The target is a LysM domain-containing protein from Bacillaceae.

Target sequence: MVVIVVEQSKHVLRAYKIKRGDTVCSIAREFNISIISILKVNQHKNPKQLTIGDTLAVPMEELA

Starting nanobody sequence: QLQLVESGGGLVQAGGSMRLSCAASGTSKINSMGWHRQAPGKQRELVARIDDTGTYYDDSVKGRFTISRDNTKNTVYLQMNSLKVEDTAVYYCAATVWDPDDPEILRLYWGQGTQVTVSS

Modelled complex:
Amino acid sequence: MVVIVVEQSKHVLRAYKIKRGDTVCSIAREFNISIISILKVNQHKNPKQLTIGDTLAVPMEELA
Amino acid sequence: QLQLVESGGGLVQAGGSMRLSCAASGTSKINSMGWHRQAPGKQRELVARIDDTGTYYDDSVKGRFTISRDNTKNTVYLQMNSLKVEDTAVYYCAATVWDPDDPEILRLYWGQGTQVTVSS
């Protein structure tokens, strides 16, 4: 079903390259979004130990 | 457009094994793929995920489940061994993919889900 596929693609995320000194908190502040919204799309990453050069998915807007 | 097609679910006895597959159709470059599960009355939880930096497993499945991928087919597999009744859930494939036109965009896709039922 074409409609199902289109709705599954609605989640657009920012591909943020993690830099030295970044925390989820500092990234959340930079993009004016809650820490919770970032965590919801990065559950496989350790928020206390971000890997420099890795990609963190950052929502464009707050998640419900 | 990316479509995720899950297969491999069904009924299995406790202590048994089952392998789930999820194929991503299309030409998109995959950033990460993995599996989530949702048991009745519970929140959807991450089970296992794989990307270029490594693998992740939820503590409840470590040593029993193995995630792997075939990059030539854009397919991820979840080998589930020593299954327990508490593993009963709908298993959802999820993927983040690089946008073909914008290197700063990832797109999140979910599969339809496949039921896994572990009977005692």
């Amino acid at each position: 079903m074409v409609v199902i596929v289109v709705e599954q693609s609605k989640h657009v995320l920012r591909a943020y390259k993690i830099k030295r000194g970044d925390t989820v908190c500092s990234i959340a502040r930079e993009f004016n979004i809650s820490i919770i919204s970032i965590l919801k799309v990065n559950q496989h990453k350790n928020p206390k130990q971000l890997t420099i050069g890795d990609t963190l998915a950052v929502p464009m807007e707050e998640l419900a | 457009q990316l479509q995720l097609v899950e297969s491999g679910g069904g009924l299995v006895q406790a202590g048994g094994s089952m392998r789930l597959s999820c194929a991503a159709s299309g030409t998109s470059k995959i950033n990460s793929m993995g599996w989530h599960r949702q048991a009745p009355g519970k929140q959807r939880e991450l089970v296992a995920r794989i990307d270029d930096t490594g693998t992740y497993y939820d503590d409840s499945v470590k040593g029993r489940f193995t995630i792997s991928r075939d990059n030539t087919k854009n397919t991820v597999y979840l080998q589930m061994n020593s299954l327990k009744v508490e593993d009963t859930a709908v298993y959802y494939c999820a993927a983040t993919v690089w946008d073909p036109d914008d290197p700063e965009i990832l797109r999140l896709y979910w599969g339809q889900g496949t039921q896994v039922t572990v009977s005692s």

Every structure and outcome here is a computational prediction, and none has been measured.

## Variant 1: R49N, T53Y, L106S

R49N, T53Y and L106S yield a binder predicted to grip the target far less firmly than the starting design. The binder's Arg49 in CDR2 originally rests against target His44, while Thr53 only grazes target Asp54. In CDR3, Leu106 pairs its backbone with target Leu13 and covers target Ala15 and Ala57. Serine probably suits that nonpolar patch poorly, but the variant has no reliable pose to inspect.

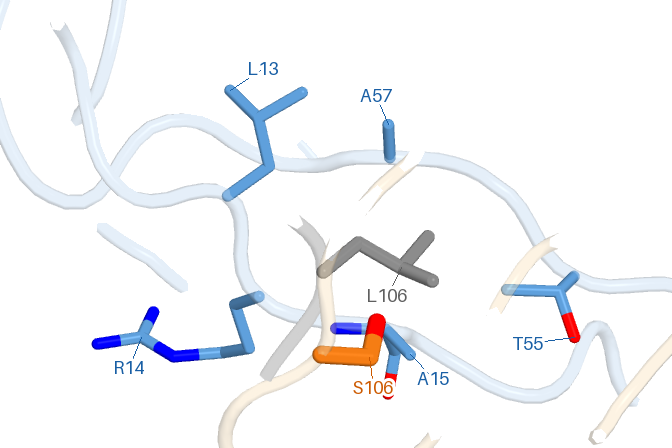
L106S near target Leu13, Ala15 and Ala57, with the old side chain gray, the new one orange and target residues blue. These views use one predicted model apiece and draw its polar contacts as dashes; the description keeps to bonds found in a majority of the models.

## Variant 2: E104Y, R107K

Under E104Y and R107K, predicted affinity falls steeply from the start. In the original CDR3, Glu104 hydrogen-bonds backbone to backbone with target Ala15, and Arg107 brushes target His11 and Val12. The variant cannot be placed confidently, and those old contacts do not explain why.

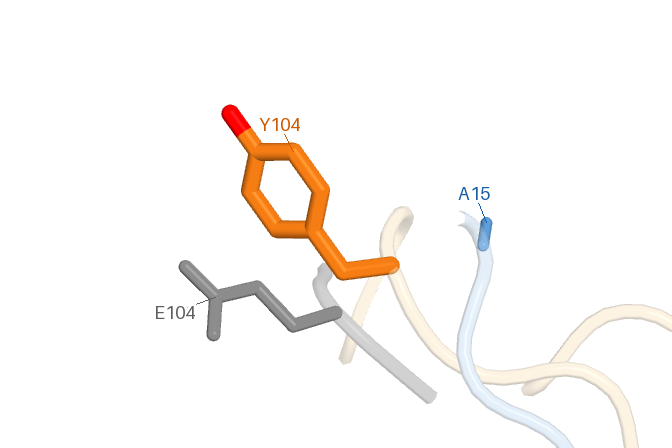
E104Y beside target Ala15.

## Variant 3: D51H, L106M

The D51H, L106M variant is predicted to bind less tightly than the start, and its pose is uncertain. Histidine cannot reproduce the salt bridge from CDR2's Asp51 to target Lys45, and flexible methionine may cover target Ala15 and Ala57 less neatly than leucine. Either could be responsible.

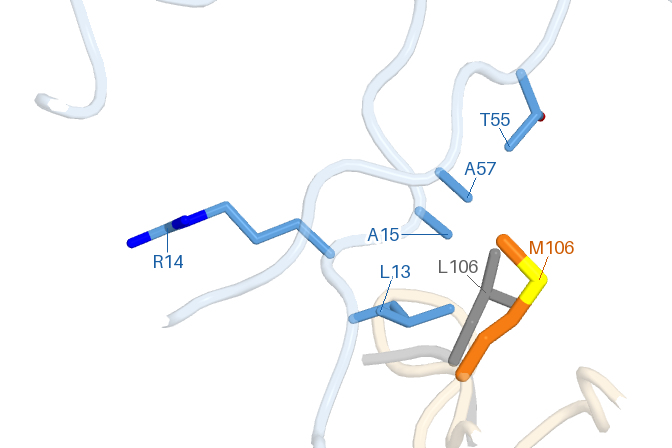
L106M near target Leu13, Ala15 and Ala57.

## Variant 4: P103L, R107V

P103L and R107V give a binder expected to hold on about as firmly as the start, and neither is kept. Like proline, Leu103 only skims target Ala15. Val107 gains packing against target Lys10, but the binder's Ile105 loses its contact with target Val12, so the changes may cancel.

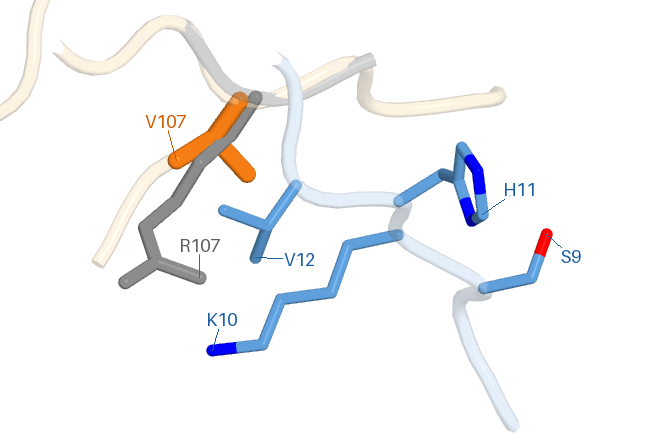
R107V near target Lys10, His11 and Val12.

## Variant 5: D51S, P103A

With D51S and P103A, computed affinity drops far below the start, and no dependable pose emerges. Serine lacks the charge that pairs Asp51 with target Lys45. Pro103 hardly meets the target, though replacing it could loosen CDR3.

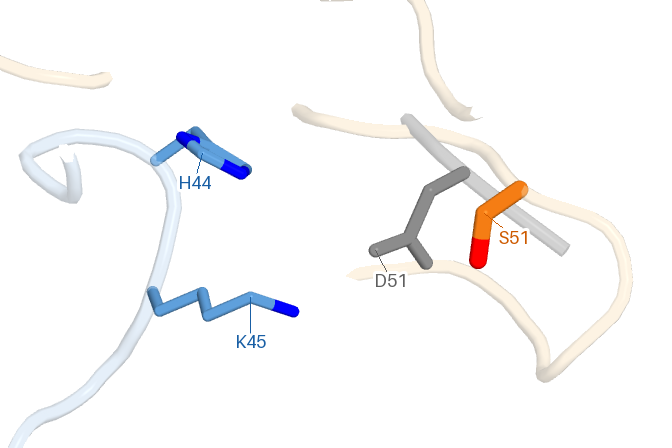
D51S near target His44 and Lys45.

## Variant 6: Y56Q, R107L, Y109S

The Y56Q, R107L, Y109S variant is modelled as binding much more weakly than the start. It removes the rings that Tyr56 (CDR2) lays against target His44 and Tyr109 (CDR3) against target Ser9, along with the lightly engaged Arg107. Lost aromatic packing is a plausible cause, although the new pose is unresolved.

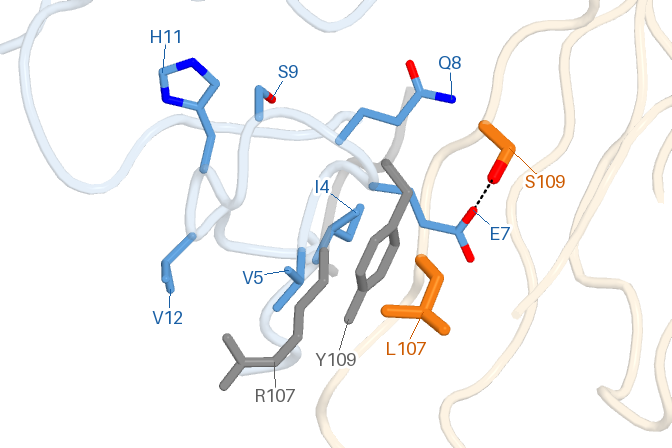
R107L and Y109S near target Gln8, Ser9, His11 and Val12.

## Variant 7: R49Q, Y56T

R49Q and Y56T leave a far weaker predicted grip, so the start remains the best design so far. Both original side chains lean on target His44, and their shorter replacements may fail to enclose it. There is no trustworthy pose to confirm this.

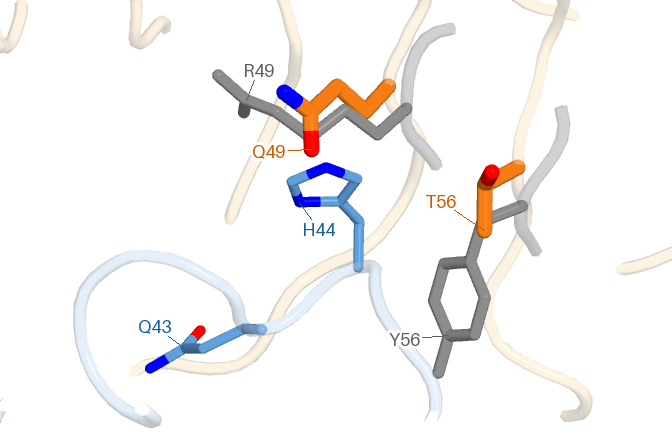
Y56T and R49Q near target Gln43 and His44.

## Variant 8: N31Y, E104L, R107Y

Under N31Y, E104L and R107Y, predicted affinity rises, and all three carry forward. In CDR1, Asn31 has no stable contact, whereas Tyr31 lies against target Thr55 and hydrogen-bonds to its backbone. Leu104 keeps the backbone bond to target Ala15. Tyr107 settles onto target Lys10 and Val12, where a neutral ring plausibly fits better than a positive arginine.

Elsewhere, Leu106 gains packing with target Leu13 and Tyr109 with target Lys10. Asp51 loses its salt bridge to target Lys45, which suggests the bridge is dispensable here.

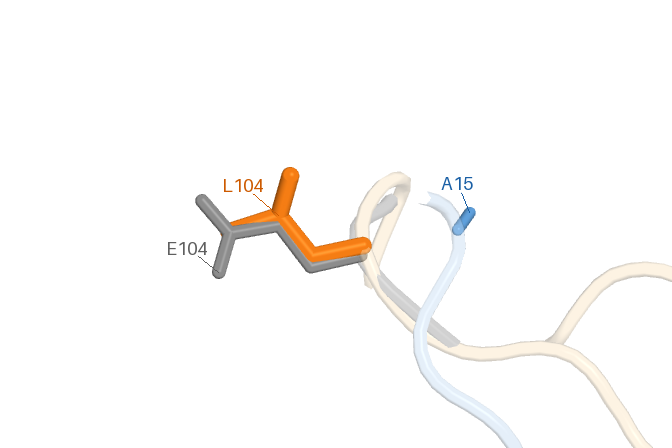
E104L beside target Ala15.

## Variant 9: S32A, T53K

The S32A, T53K variant is predicted to bind far more tightly than variant 8 and becomes the best design so far. Lys53 forms a salt bridge with target Asp54, where threonine has no lasting contact. Ala32 gives up serine's faint touch on target His44, and Arg49 gains a hydrogen bond to that histidine.

The gain comes despite losing Tyr31's hydrogen bond, Trp98's packing against target Thr55 and Leu106's against target Leu13. The new charge pair is an attractive explanation, but neither mutation is tested alone.

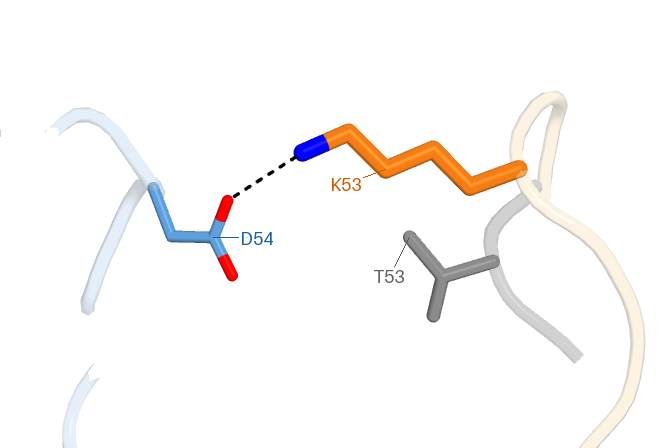
T53K beside target Asp54.

## Variant 10: Y31L, W98L, L106I

Y31L, W98L and L106I yield a binder expected to grip much less firmly than variant 9. Leu31 loses the contact with target Thr55, and Leu98 in CDR3 loses target Ala15, probably because leucine lacks the reach of the rings. Ile106 keeps its backbone bond but shifts its packing from target Ala15 to Leu13, leaving that alanine less covered.

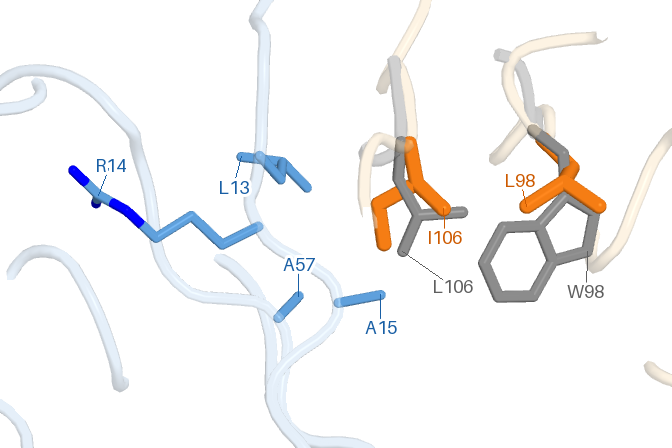
L106I and W98L near target Leu13, Ala15 and Ala57.

## Variant 11: Y31N, T96I, Y107R

With Y31N, T96I and Y107R, modelled affinity sinks far below variant 9. Asn31 lets go of target Thr55, and Ile96 in CDR3 loses threonine's marginal contact with target Leu13. Arg107 exchanges packing against target Val12 for a position near target Lys10, where the positive charges likely repel.

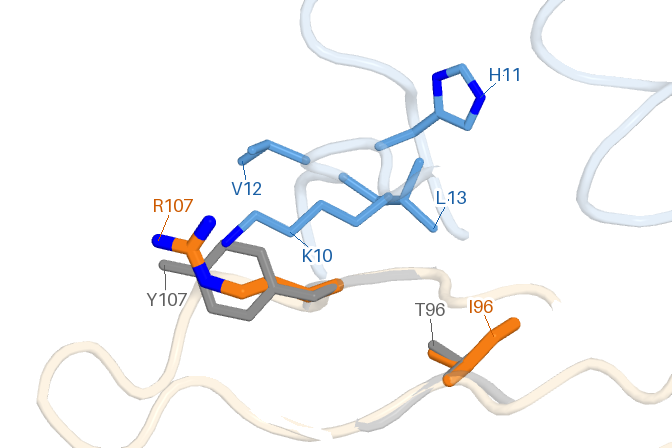
Y107R and T96I near target Lys10, Val12 and Leu13.

## Variant 12: L104D, Y107R, L108E

The L104D, Y107R, L108E variant is predicted to bind far less tightly than variant 9. Asp104 and Glu108 keep their backbone bonds to target Ala15 and His11, and Glu108 adds one to target Ser9. However, leucine's packing against target Leu13 disappears, and Arg107 scarcely reaches target Val12.

The pose also shifts: Asp51 engages target His44, while Arg49's hydrogen bond and framework Leu46's packing there are lost. Backbone pairing apparently cannot replace nonpolar contact.

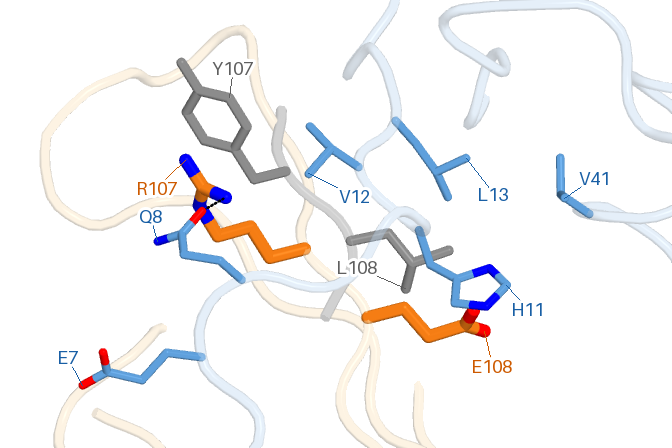
L108E and Y107R near target His11, Val12, Leu13 and Val41.

## Variant 13: Y31A, L104D, L108E

Y31A, L104D and L108E produce a much looser computed grip than variant 9. The backbone bonds again survive, but Ala31 no longer reaches target Thr55, and Glu108 loses leucine's packing against target His11 and Leu13. The cost of stripping water from acidic side chains may add to the loss.

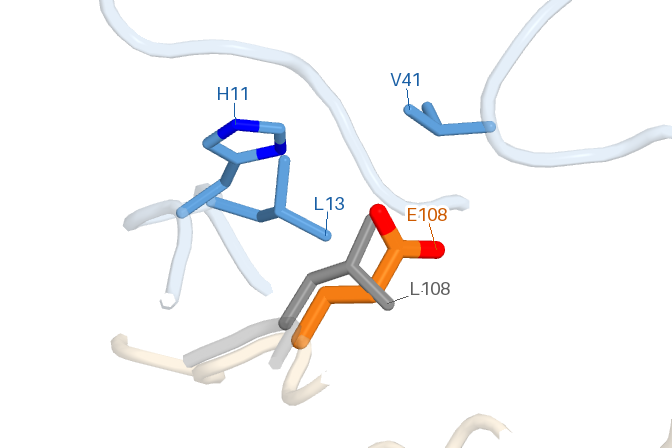
L108E near target His11, Leu13 and Val41.

## Variant 14: Y56Q, Y107Q

Under Y56Q and Y107Q, predicted affinity moves down from variant 9. Gln56 stays against target His44 and adds a hydrogen bond to its backbone, whereas Gln107 merely skims target Lys10, His11 and Val12. Losing the ring on that valine looks like the more probable cause.

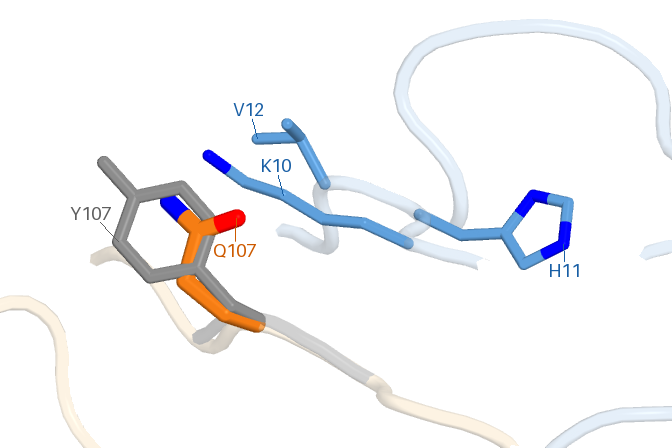
Y107Q near target Lys10, His11 and Val12.

## Variant 15: Y56W, L104I

The Y56W, L104I variant is expected to bind about as tightly as variant 9 and is not carried forward. Trp56 preserves packing with target His44 and hydrogen-bonds to its backbone, while Ile104 retains the backbone bond to target Ala15. These conservative swaps seem tolerated together, with no net benefit from the added bond.

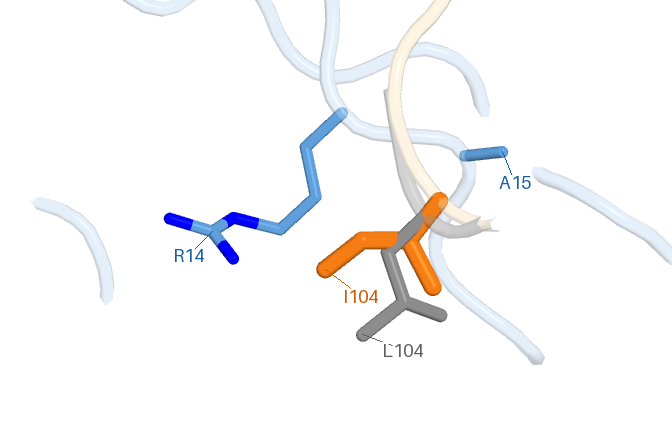
L104I near target Arg14 and Ala15.

## Variant 16: R49N, Y109W

R49N and Y109W give a binder predicted to hold far less firmly than variant 9. Trp109 keeps the contact with target Lys10 and extends to target Gln8. The short Asn49, however, loses both arginine's hydrogen bond and its packing with target His44, making it the likelier culprit.

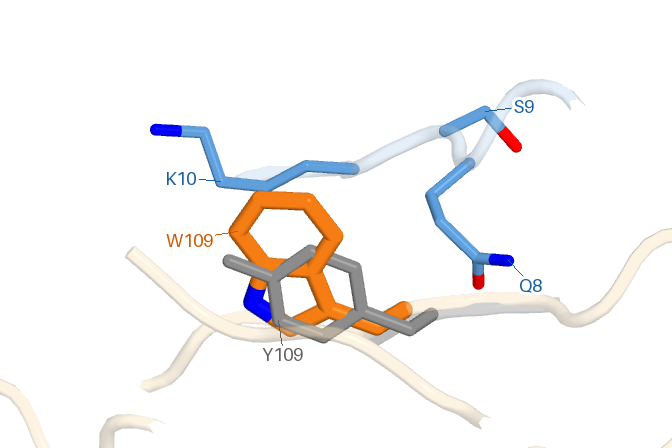
Y109W near target Gln8, Ser9 and Lys10.

## Variant 17: Y107W, Y109Q

With Y107W and Y109Q, computed affinity declines relative to variant 9. Trp107 spreads beyond target Val12 onto Lys10 and His11, and Gln109 trades packing against target Lys10 for hydrogen bonding with target Ser9. The contacts do not clearly explain the decline, though exposed hydrogen bonds often contribute little.

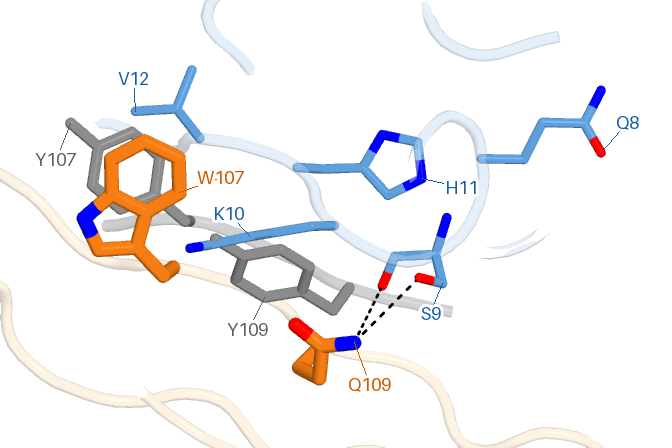
Y107W and Y109Q near target Ser9, Lys10, His11 and Val12.

## Variant 18: Y56M, L106V, Y107R

The Y56M, L106V, Y107R variant is modelled as binding much less tightly than variant 9. It removes the rings against target His44 and Val12 and shortens the side chain over target Ala15. These losses may compound, but the variant's placement is too uncertain to tell.

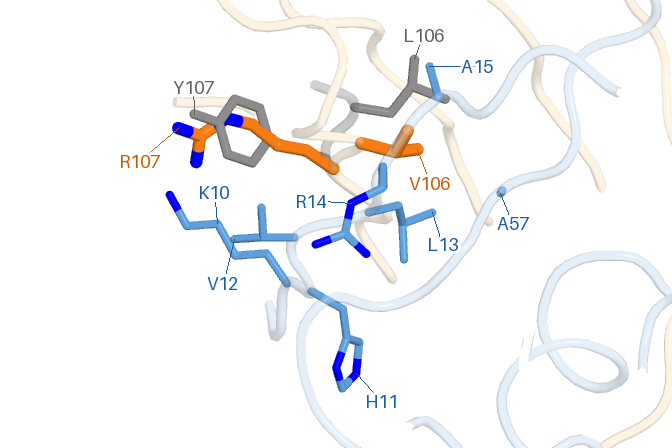
L106V and Y107R laid onto the earlier design's pose, near target Val12, Leu13 and Ala15.

## The best design and what the target wants

The best design overall is variant 9, which carries N31Y, S32A, T53K, E104L and R107Y. It is predicted to bind far better than the start, with a confidently modelled interface.

Final sequence: QLQLVESGGGLVQAGGSMRLSCAASGTSKIYAMGWHRQAPGKQRELVARIDDKGTYYDDSVKGRFTISRDNTKNTVYLQMNSLKVEDTAVYYCAATVWDPDDPLILYLYWGQGTQVTVSS

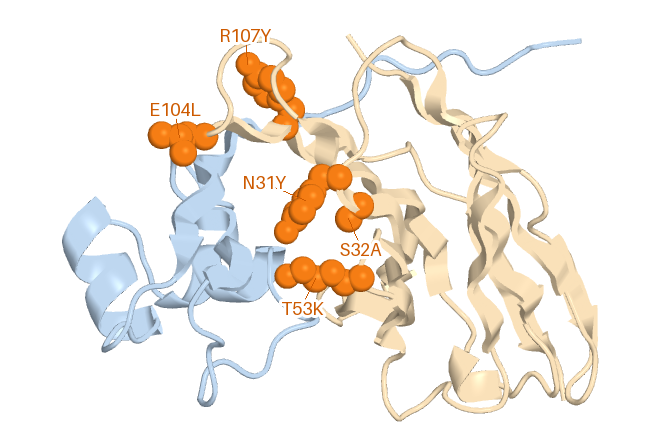
The whole final complex, with the target pale blue, the binder pale orange and side chains that differ from the start as orange spheres.

The predictions favor a CDR3 that pairs along the target's strand, with the backbones of binder positions 104, 106 and 108 bonding to target Ala15, Leu13 and His11. The preferred side chains here are nonpolar or aromatic: Trp98, leucine or isoleucine at 104, leucine at 106 and 108, and tyrosine at 107 and 109. Beyond CDR3, they favor Tyr31 against target Thr55, Lys53 opposite target Asp54, and Leu46, Arg49 and an aromatic residue at 56 around target His44.

They disfavor acids at binder positions 104 and 108, positive charge at 107, shortening Arg49, replacing Leu106 and removing the interface rings. Because every mutation arrives with others, each of these preferences is an inference from combinations.